# Mutating a minibinder against a bacterial glutathione transferase

Target, a glutathione transferase from Pseudomonadota: MKLYKVALAPNPTKVMLYIAERAELGTDMGIEQVTVNTVKGHHKEPEHLIRNPFGTVPALELDDGTFIKESLAIIMFLEHKFPNKALITGTPEARGHAIDIERIVDLRIAGPMGGYGHATNSPLGYPADPERAESLKENMQTPLNHLEELLKDKRPLLTGDQISLADCTLQASLQFIRFVEADVLGDRPLLRAWDQRYRERPAAQAVLKW

Starting minibinder, 69 residues: SSRPLLSASEVLMAMLRNGPANVKLEKEEIKALMSHMGRAKTVDVDDPKQRDEALDELLHEFGMFLKDN

Predicted complex (target, then binder):
Amino acid sequence: MKLYKVALAPNPTKVMLYIAERAELGTDMGIEQVTVNTVKGHHKEPEHLIRNPFGTVPALELDDGTFIKESLAIIMFLEHKFPNKALITGTPEARGHAIDIERIVDLRIAGPMGGYGHATNSPLGYPADPERAESLKENMQTPLNHLEELLKDKRPLLTGDQISLADCTLQASLQFIRFVEADVLGDRPLLRAWDQRYRERPAAQAVLKW
Amino acid sequence: SSRPLLSASEVLMAMLRNGPANVKLEKEEIKALMSHMGRAKTVDVDDPKQRDEALDELLHEFGMFLKDN
Repeated sequence: MKLYKVALAPNPTKVMLYIAERAELGTDMGIEQVTVNTVKGHHKEPEHLIRNPFGTVPALELDDGTFIKESLAIIMFLEHKFPNKALITGTPEARGHAIDIERIVDLRIAGPMGGYGHATNSPLGYPADPERAESLKENMQTPLNHLEELLKDKRPLLTGDQISLADCTLQASLQFIRFVEADVLGDRPLLRAWDQRYRERPAAQAVLKW
Repeated sequence: SSRPLLSASEVLMAMLRNGPANVKLEKEEIKALMSHMGRAKTVDVDDPKQRDEALDELLHEFGMFLKDN
């Protein structure tokens, strides 16, 4: 299988962190990682548009030559294909809560963080938009407070004692925020401590560049 | 007097946005980027061949959503 990706982009980084965490648990998925040069527009070439008609990364090429494009769908496919020591495990309730936290992080934090980075210091050169940046930062406060509250039970990671998809999703967006030289965590010491702990993990050391 | 030095992220953004041939970077800026990437000991930025090869490797790795060419 081949994963088409770039560094620093949150969605490809989420998948790369997930793969690295599975490798640290002893699962080698045999995935070749291929960089797509988005600066030169290779993601918009006919060859990449066959992989992903939206022209985005990531894209996972399966052994049968088909493609999965959504980052969460890629991870769920890998969870099913390599079930031994998969990250989403346990009772239906435990699985439901793990996915719930990941969807909250992705939709209510990671998405707005991406928008905030582009509204303040876009790597794509988009003009600054201070009103949009302020609105996005305000919209993140409730979900960030929710994560800070979850961590008050002294859990080392977002869903408890074990590495989870939510951890990968949040860290992928925080890398982007660091790259654009921003800080959106505010006065949330438990989240800052979580960030420091995650960045010391071997998987994070292997994947993160910022 | 010279312009303020760019940070490692600003250097990489400038190269990704404009292409490396279209950006005048100071030696100190290239050294700072190589140091951030853990390549300070392995790349001699005074050697144009080593410098250009290292920058090309980084641009390939970071070929992300900066301005389309």

The site consisted mostly of target loops. Binder helix 1 lay against the target's Phe179, Val180 and Trp210, between Glu181 and the loop around Pro123. Helix 2 reached target Lys209 and Trp210, helix 3 met those two along with Ala7 and Leu8, and the binder's tail ran past target Thr38.

All structures and binding outcomes here were computed, not measured. Each design is compared with its parent, the best design up to that point, and mutations always refer to the binder.

## 1. S9I+D68N

Binder Ser9, in helix 1, hydrogen-bonded to the target's Glu181 and Phe179 backbone and rested against Trp210. Asp68, in the tail, only grazed the target. The pair was predicted to be strongly deleterious. No reliable pose emerged, but isoleucine lacks serine's hydroxyl and may have been too bulky for this spot.

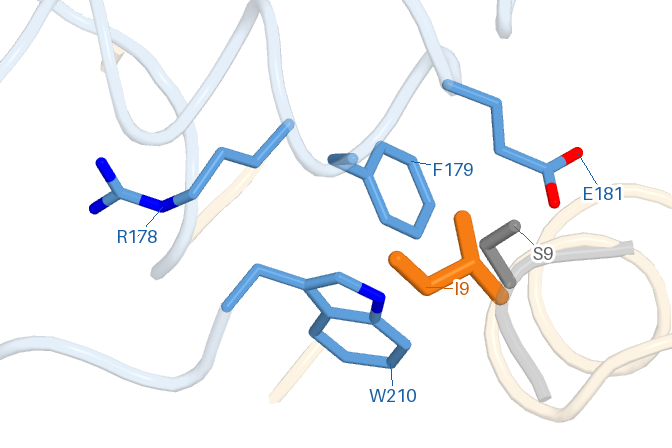
S9I on the parent's pose near target Phe179, Glu181 and Trp210, with the old side chain gray, the new one orange and target residues blue. Here and below, any dashes link polar atoms that lie close in one sampled model; only those that persist from model to model count as bonds in the text.

## 2. A8P+L12I

In binder helix 1, Ala8 brushed target Trp210, while Leu12 packed against target Phe179 and Trp210. These mutations were predicted to stabilize the complex, and the design became the parent.

Both positions kept their contacts, and the tail gained hydrogen bonds to target Asn37 and His42. Proline often suits the start of a helix, and isoleucine may fit the aromatic pair better, but their effects could not be separated.

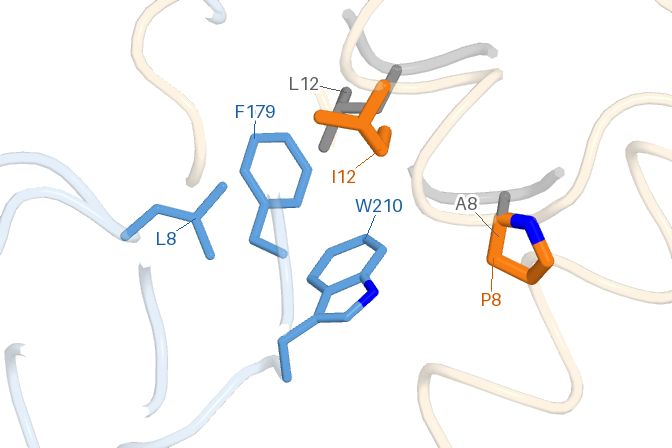
A8P and L12I with target Leu8, Phe179 and Trp210.

## 3. E61S+G63I

Binder Glu61, in helix 3, formed a salt bridge with target Lys209 and a backbone hydrogen bond with target Ala7. Just past that helix, Gly63 bonded backbone to backbone with target Thr38 and Val39. The prediction was a large destabilization.

The binder shifted, with Ser61 against target Ala7 and Ile63 scarcely reaching target Thr38. Either losing the salt bridge or forcing a branched side chain into the helix exit could explain this.

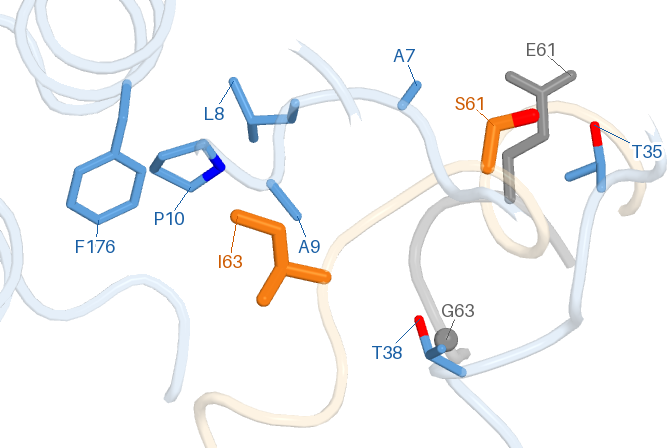
E61S and G63I, with the binders overlaid, near target Ala7, Leu8 and Thr38.

## 4. H36L+G63I

His36, in binder helix 2, hydrogen-bonded to the target's Lys209 backbone and leaned on Trp210, while binder Gly63 paired with target Thr38 and Val39. This combination was predicted to be highly deleterious.

The pose moved again. Binder Leu36 packed against target Lys209 and Trp210 without the hydrogen bond, and Ile63 found no lasting contact. The repeated shift cast suspicion on G63I.

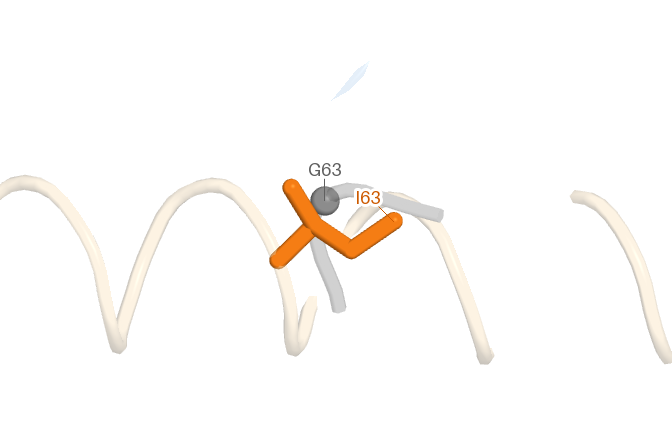
G63I with the binders overlaid and no target residue near enough to draw.

## 5. F62L+G63N

Phe62, in binder helix 3, sat among target Ala7, Leu8, Lys209 and Trp210, and its neighbor Gly63 held the backbone of target Thr38 and Val39. Changing both was predicted to destabilize the complex severely. With no dependable pose, I can only infer that leucine filled the ring's space poorly, that asparagine disturbed the turn, or both.

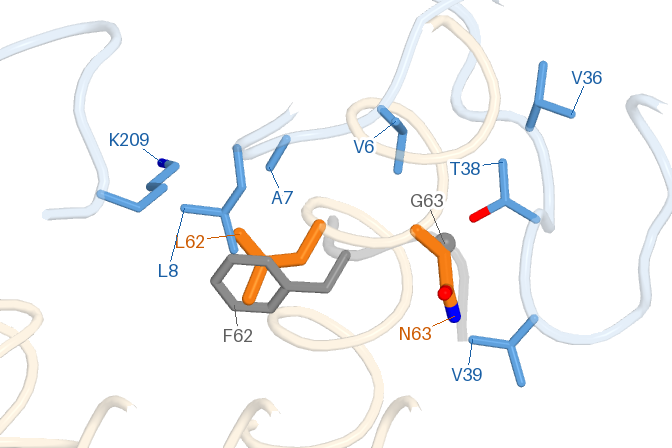
F62L and G63N on the parent's pose, with target Ala7, Leu8, Thr38, Val39 and Lys209.

## 6. G63I+K67T

Binder Gly63 made its backbone bonds to target Thr38 and Val39, whereas the tail's Lys67 only skimmed target Lys40. The design was predicted to be strongly deleterious.

Both new residues made only glancing contacts, and the binder shifted, losing packing against target Phe179 and Val180. G63I had now accompanied a shift with three different partners, suggesting that this turn needs glycine's small size or backbone freedom.

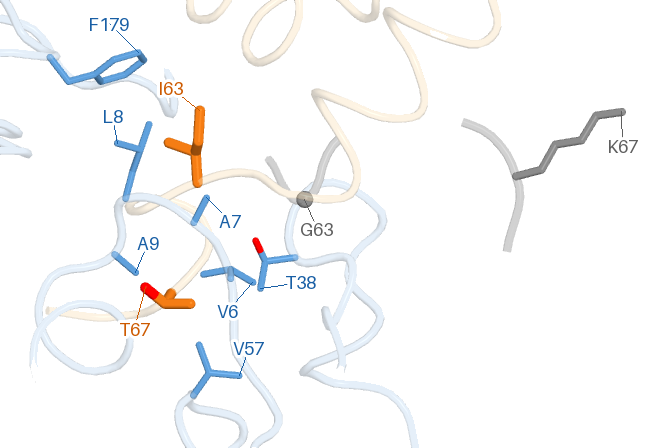
G63I and K67T, with the binders overlaid, near target Val6, Ala7, Thr38 and Val57.

## 7. M13E+K67E

Met13, in binder helix 1, nestled among target Asn121, Pro123, Phe179 and Val180. Binder Lys67 hardly touched target Lys40. A large destabilization was predicted, and the binder could not be placed reliably. Burying a carboxylate on a mostly nonpolar patch is a likely cause, though the tail's charge reversal may have contributed.

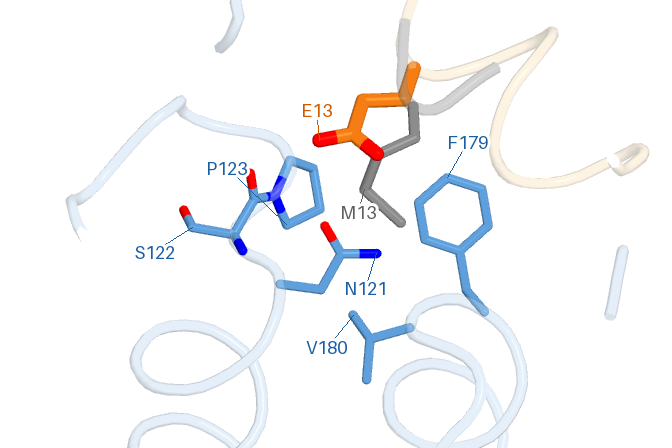
M13E with target Asn121, Pro123, Phe179 and Val180.

## 8. L16M+F65S

Leu16, in binder helix 1, contacted target Phe179. The tail's Phe65 lay on target Thr35 and Asn37, with a backbone hydrogen bond to the latter. The mutations were predicted to be beneficial, and both were carried forward.

Binder Met16 stayed on target Phe179, Ser65 made little contact, and binder Asp68 gained packing against target Lys40. Flexible methionine may have fitted better, or the tail may have settled more comfortably without the ring.

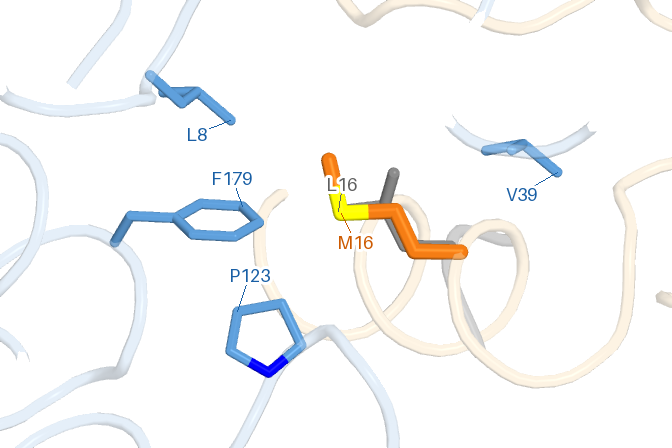
L16M with target Leu8, Val39, Pro123 and Phe179.

## 9. R17V+S65D

Arg17, in binder helix 1, hydrogen-bonded to the target's Asn121 and Ser122 backbone and touched Gly125. Binder Ser65 grazed target Asn37. This pair was predicted to destabilize the complex.

Binder Val17 packed against target Pro123 and Gly125, and Asp65 gained a hydrogen bond to target Asn37. Those contacts apparently did not repay the loss of arginine's polar ones.

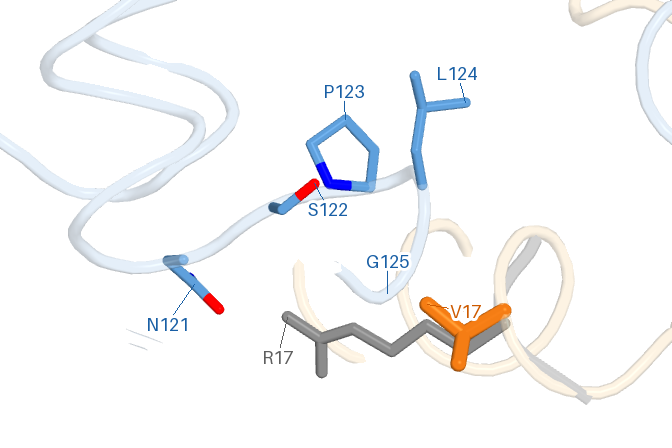
R17V beside the target loop from Asn121 to Gly125.

## 10. H36F+F62Y

Binder His36 bonded to the target's Lys209 backbone and shared target Trp210 with binder Phe62, which also covered target Ala7, Leu8 and Lys209. The predicted effect was strongly deleterious.

Both new rings kept the old packing partners, but the histidine's hydrogen bond disappeared. That loss, or the cost of accommodating tyrosine's hydroxyl, may account for the drop.

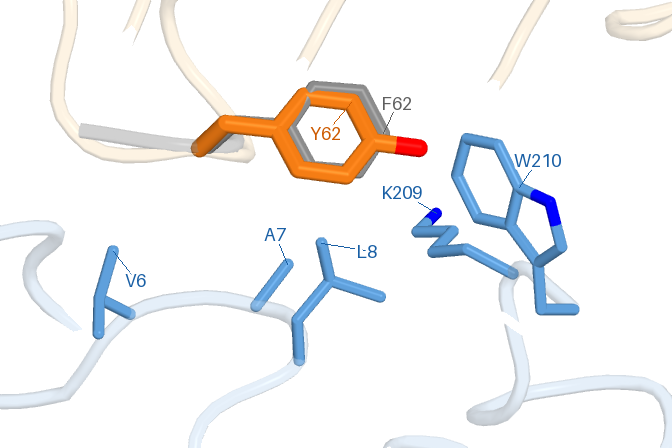
F62Y among target Ala7, Leu8, Lys209 and Trp210.

## 11. R17V+D68R

Binder Arg17 held target Asn121 and Ser122, while the tail's Asp68 hydrogen-bonded to target Asn37 and formed a salt bridge with target Lys40. Together the mutations were predicted to destabilize the complex greatly.

Binder Val17 again offered only packing, and Arg68 barely reached target Lys40. The drop exceeded that of design 9, which shared R17V, so placing a positive charge near that lysine probably added to the damage.

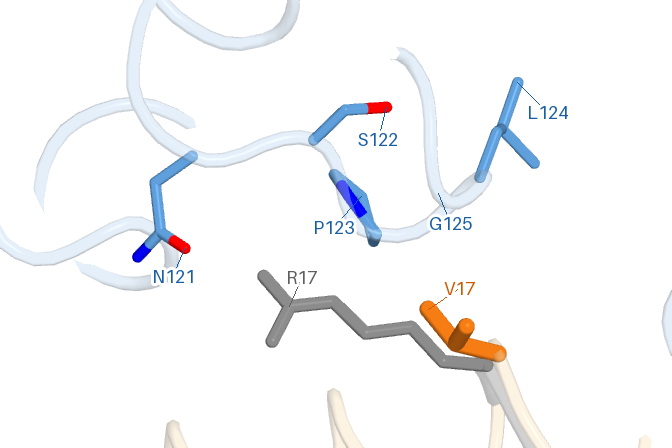
R17V with target Asn121, Ser122, Pro123 and Gly125.

## 12. H60E+E61D

In binder helix 3, His60 brushed target Thr35, and Glu61 engaged the target's Ala7 backbone and Lys209. The change was predicted to be about neutral, so the parent stayed.

Binder Glu60 remained peripheral, and Asp61 preserved both interactions, suggesting that a shorter acid can serve. Binder Gly63 lost its backbone bonds without an evident net penalty, so glycine's shape may matter more than those bonds.

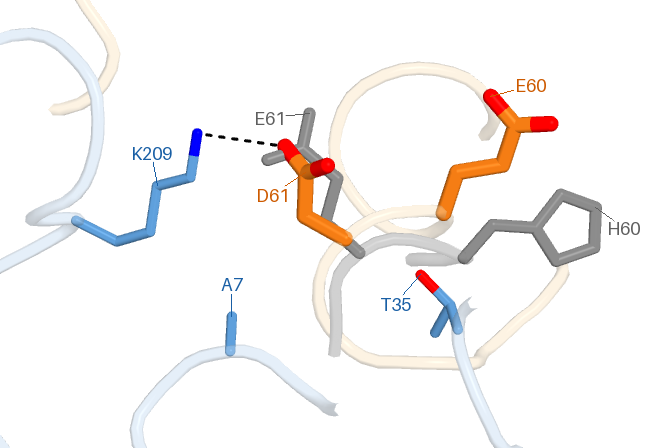
H60E and E61D with target Ala7, Thr35 and Lys209.

## 13. H36M+F62W

Binder His36 and Phe62 both met target Lys209 and Trp210, with Phe62 extending to target Ala7 and Leu8. Replacing them was predicted to be highly deleterious.

The packing partners persisted, but binder Met36 made no hydrogen bond, and helix 1 lost bonds to target Glu181 and Asn121. The missing histidine bond may have mattered, or the larger indole may have strained the fit.

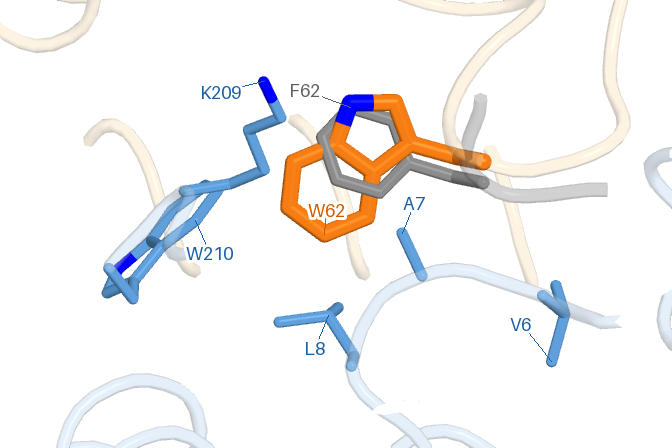
F62W with target Ala7, Leu8, Lys209 and Trp210.

## 14. I12K+S65Q

Binder Ile12 rested on target Phe179 and Trp210, and binder Ser65 lightly touched target Asn37. These mutations were predicted to destabilize the complex sharply. No trustworthy pose was available to inspect, but a charged lysine in place of hydrophobic packing seems the likelier cause.

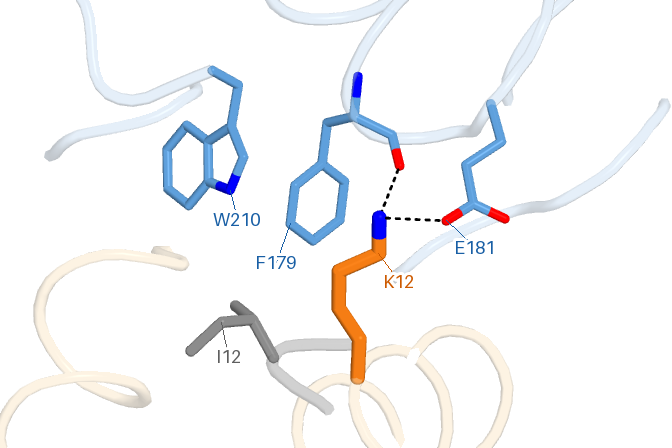
I12K near target Phe179, Glu181 and Trp210.

## 15. E10Q+L58I

Glu10, in binder helix 1, sat close to another negative charge, target Glu181. Leu58, in binder helix 3, had no consistent target contact. The pair was predicted to be beneficial, making this the new parent.

Binder Gln10 hydrogen-bonded to and packed against target Glu181, while Ile58 stayed off the interface. Trading repulsion for a hydrogen bond is the simplest explanation, although L58I could have acted within the binder.

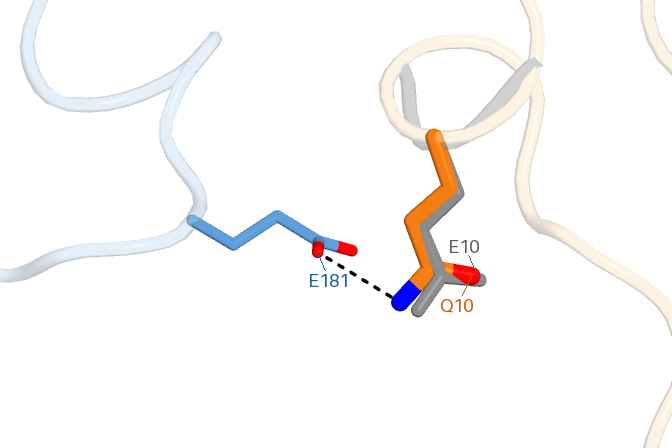
E10Q beside target Glu181.

## 16. M13Y+F62W

Binder Met13 filled the patch formed by target Asn121, Pro123, Phe179 and Val180, and binder Phe62 spanned target Ala7, Leu8, Lys209 and Trp210. The result was a large predicted destabilization.

Binder Tyr13 added a bond to the target's Asn121 backbone, but Trp62 lost target Lys209 and binder Gln10 lost target Glu181. The larger rings may have crowded the interface.

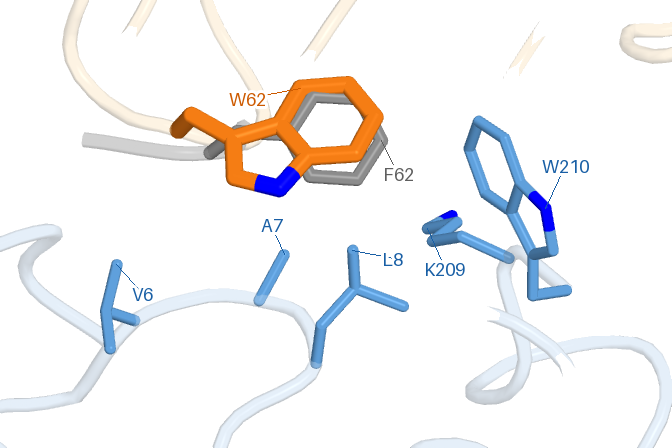
F62W among target Val6, Ala7, Leu8, Lys209 and Trp210.

## 17. M37K+D68E

Met37, in binder helix 2, just reached target Lys209, while binder Asp68 engaged target Asn37 and Lys40. This design was predicted to be deleterious.

Binder Lys37 packed against target Leu208, Lys209 and Trp210. Glu68 kept the bond to target Asn37 but lost the salt bridge, and binder Gln10 and His36 lost their previous hydrogen bonds. A new positive charge beside target Lys209, or an overlong acid in the tail, may have outweighed the added packing.

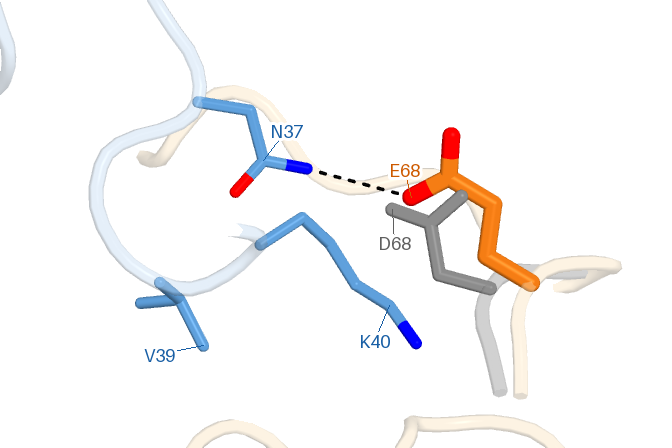
D68E with target Asn37, Val39 and Lys40.

## 18. M16R+F62R

Binder Met16 lay on target Phe179, and binder Phe62 bridged target Ala7, Leu8, Lys209 and Trp210. The two arginines were predicted to destabilize the complex substantially.

Arg16 moved to target Val39, Arg62 retained only target Ala7 and Leu8, and binder Glu61 lost its salt bridge. Charged groups probably suited these largely nonpolar spots poorly.

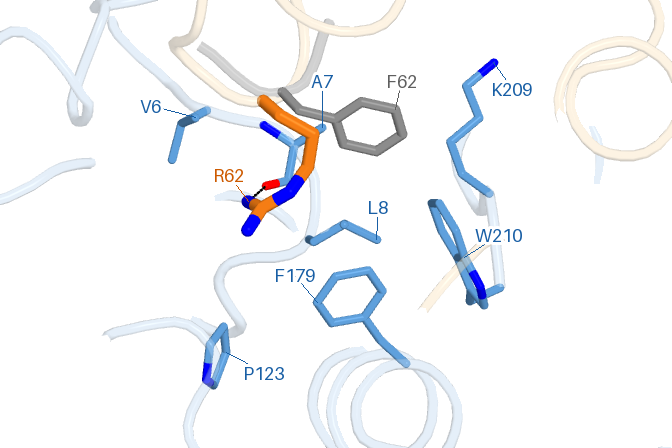
F62R with target Ala7, Leu8, Phe179, Lys209 and Trp210.

## What this target wants from a binder

The best overall was design 15: SSRPLLSPSQVIMAMMRNGPANVKLEKEEIKALMSHMGRAKTVDVDDPKQRDEALDEILHEFGMSLKDN

It carried A8P+E10Q+L12I+L16M+L58I+F65S and was predicted to form a far more stable complex than the start, with a confidently modelled interface.

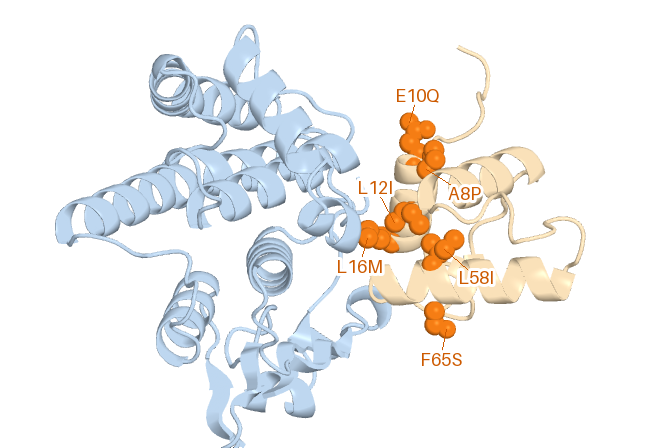
The final complex, with the target pale blue, the binder pale orange and side chains that differ from the start as orange spheres.

Because mutations came in pairs, preferences at single positions remain inferences. The predictions favored a nonpolar center, with binder Ile12, Met13 and Met16 around target Phe179, and binder Phe62 between target Leu8 and Trp210.

Around it, they favored well-matched polar groups. Binder Ser7 and Gln10 offered uncharged partners to target Glu181, and binder Ser9, Arg17 and His36 hydrogen-bonded to the target backbone. Target Lys209 accepted either acid at binder position 61, while target Lys40 paired best with aspartate at 68.

The predictions argued against charges in the nonpolar center, larger rings at binder positions 13 and 62, like charges facing each other, and nonpolar replacements at 9, 17 or 36. Every design that replaced binder Phe62 or Gly63 was predicted to be strongly deleterious, so I would keep both.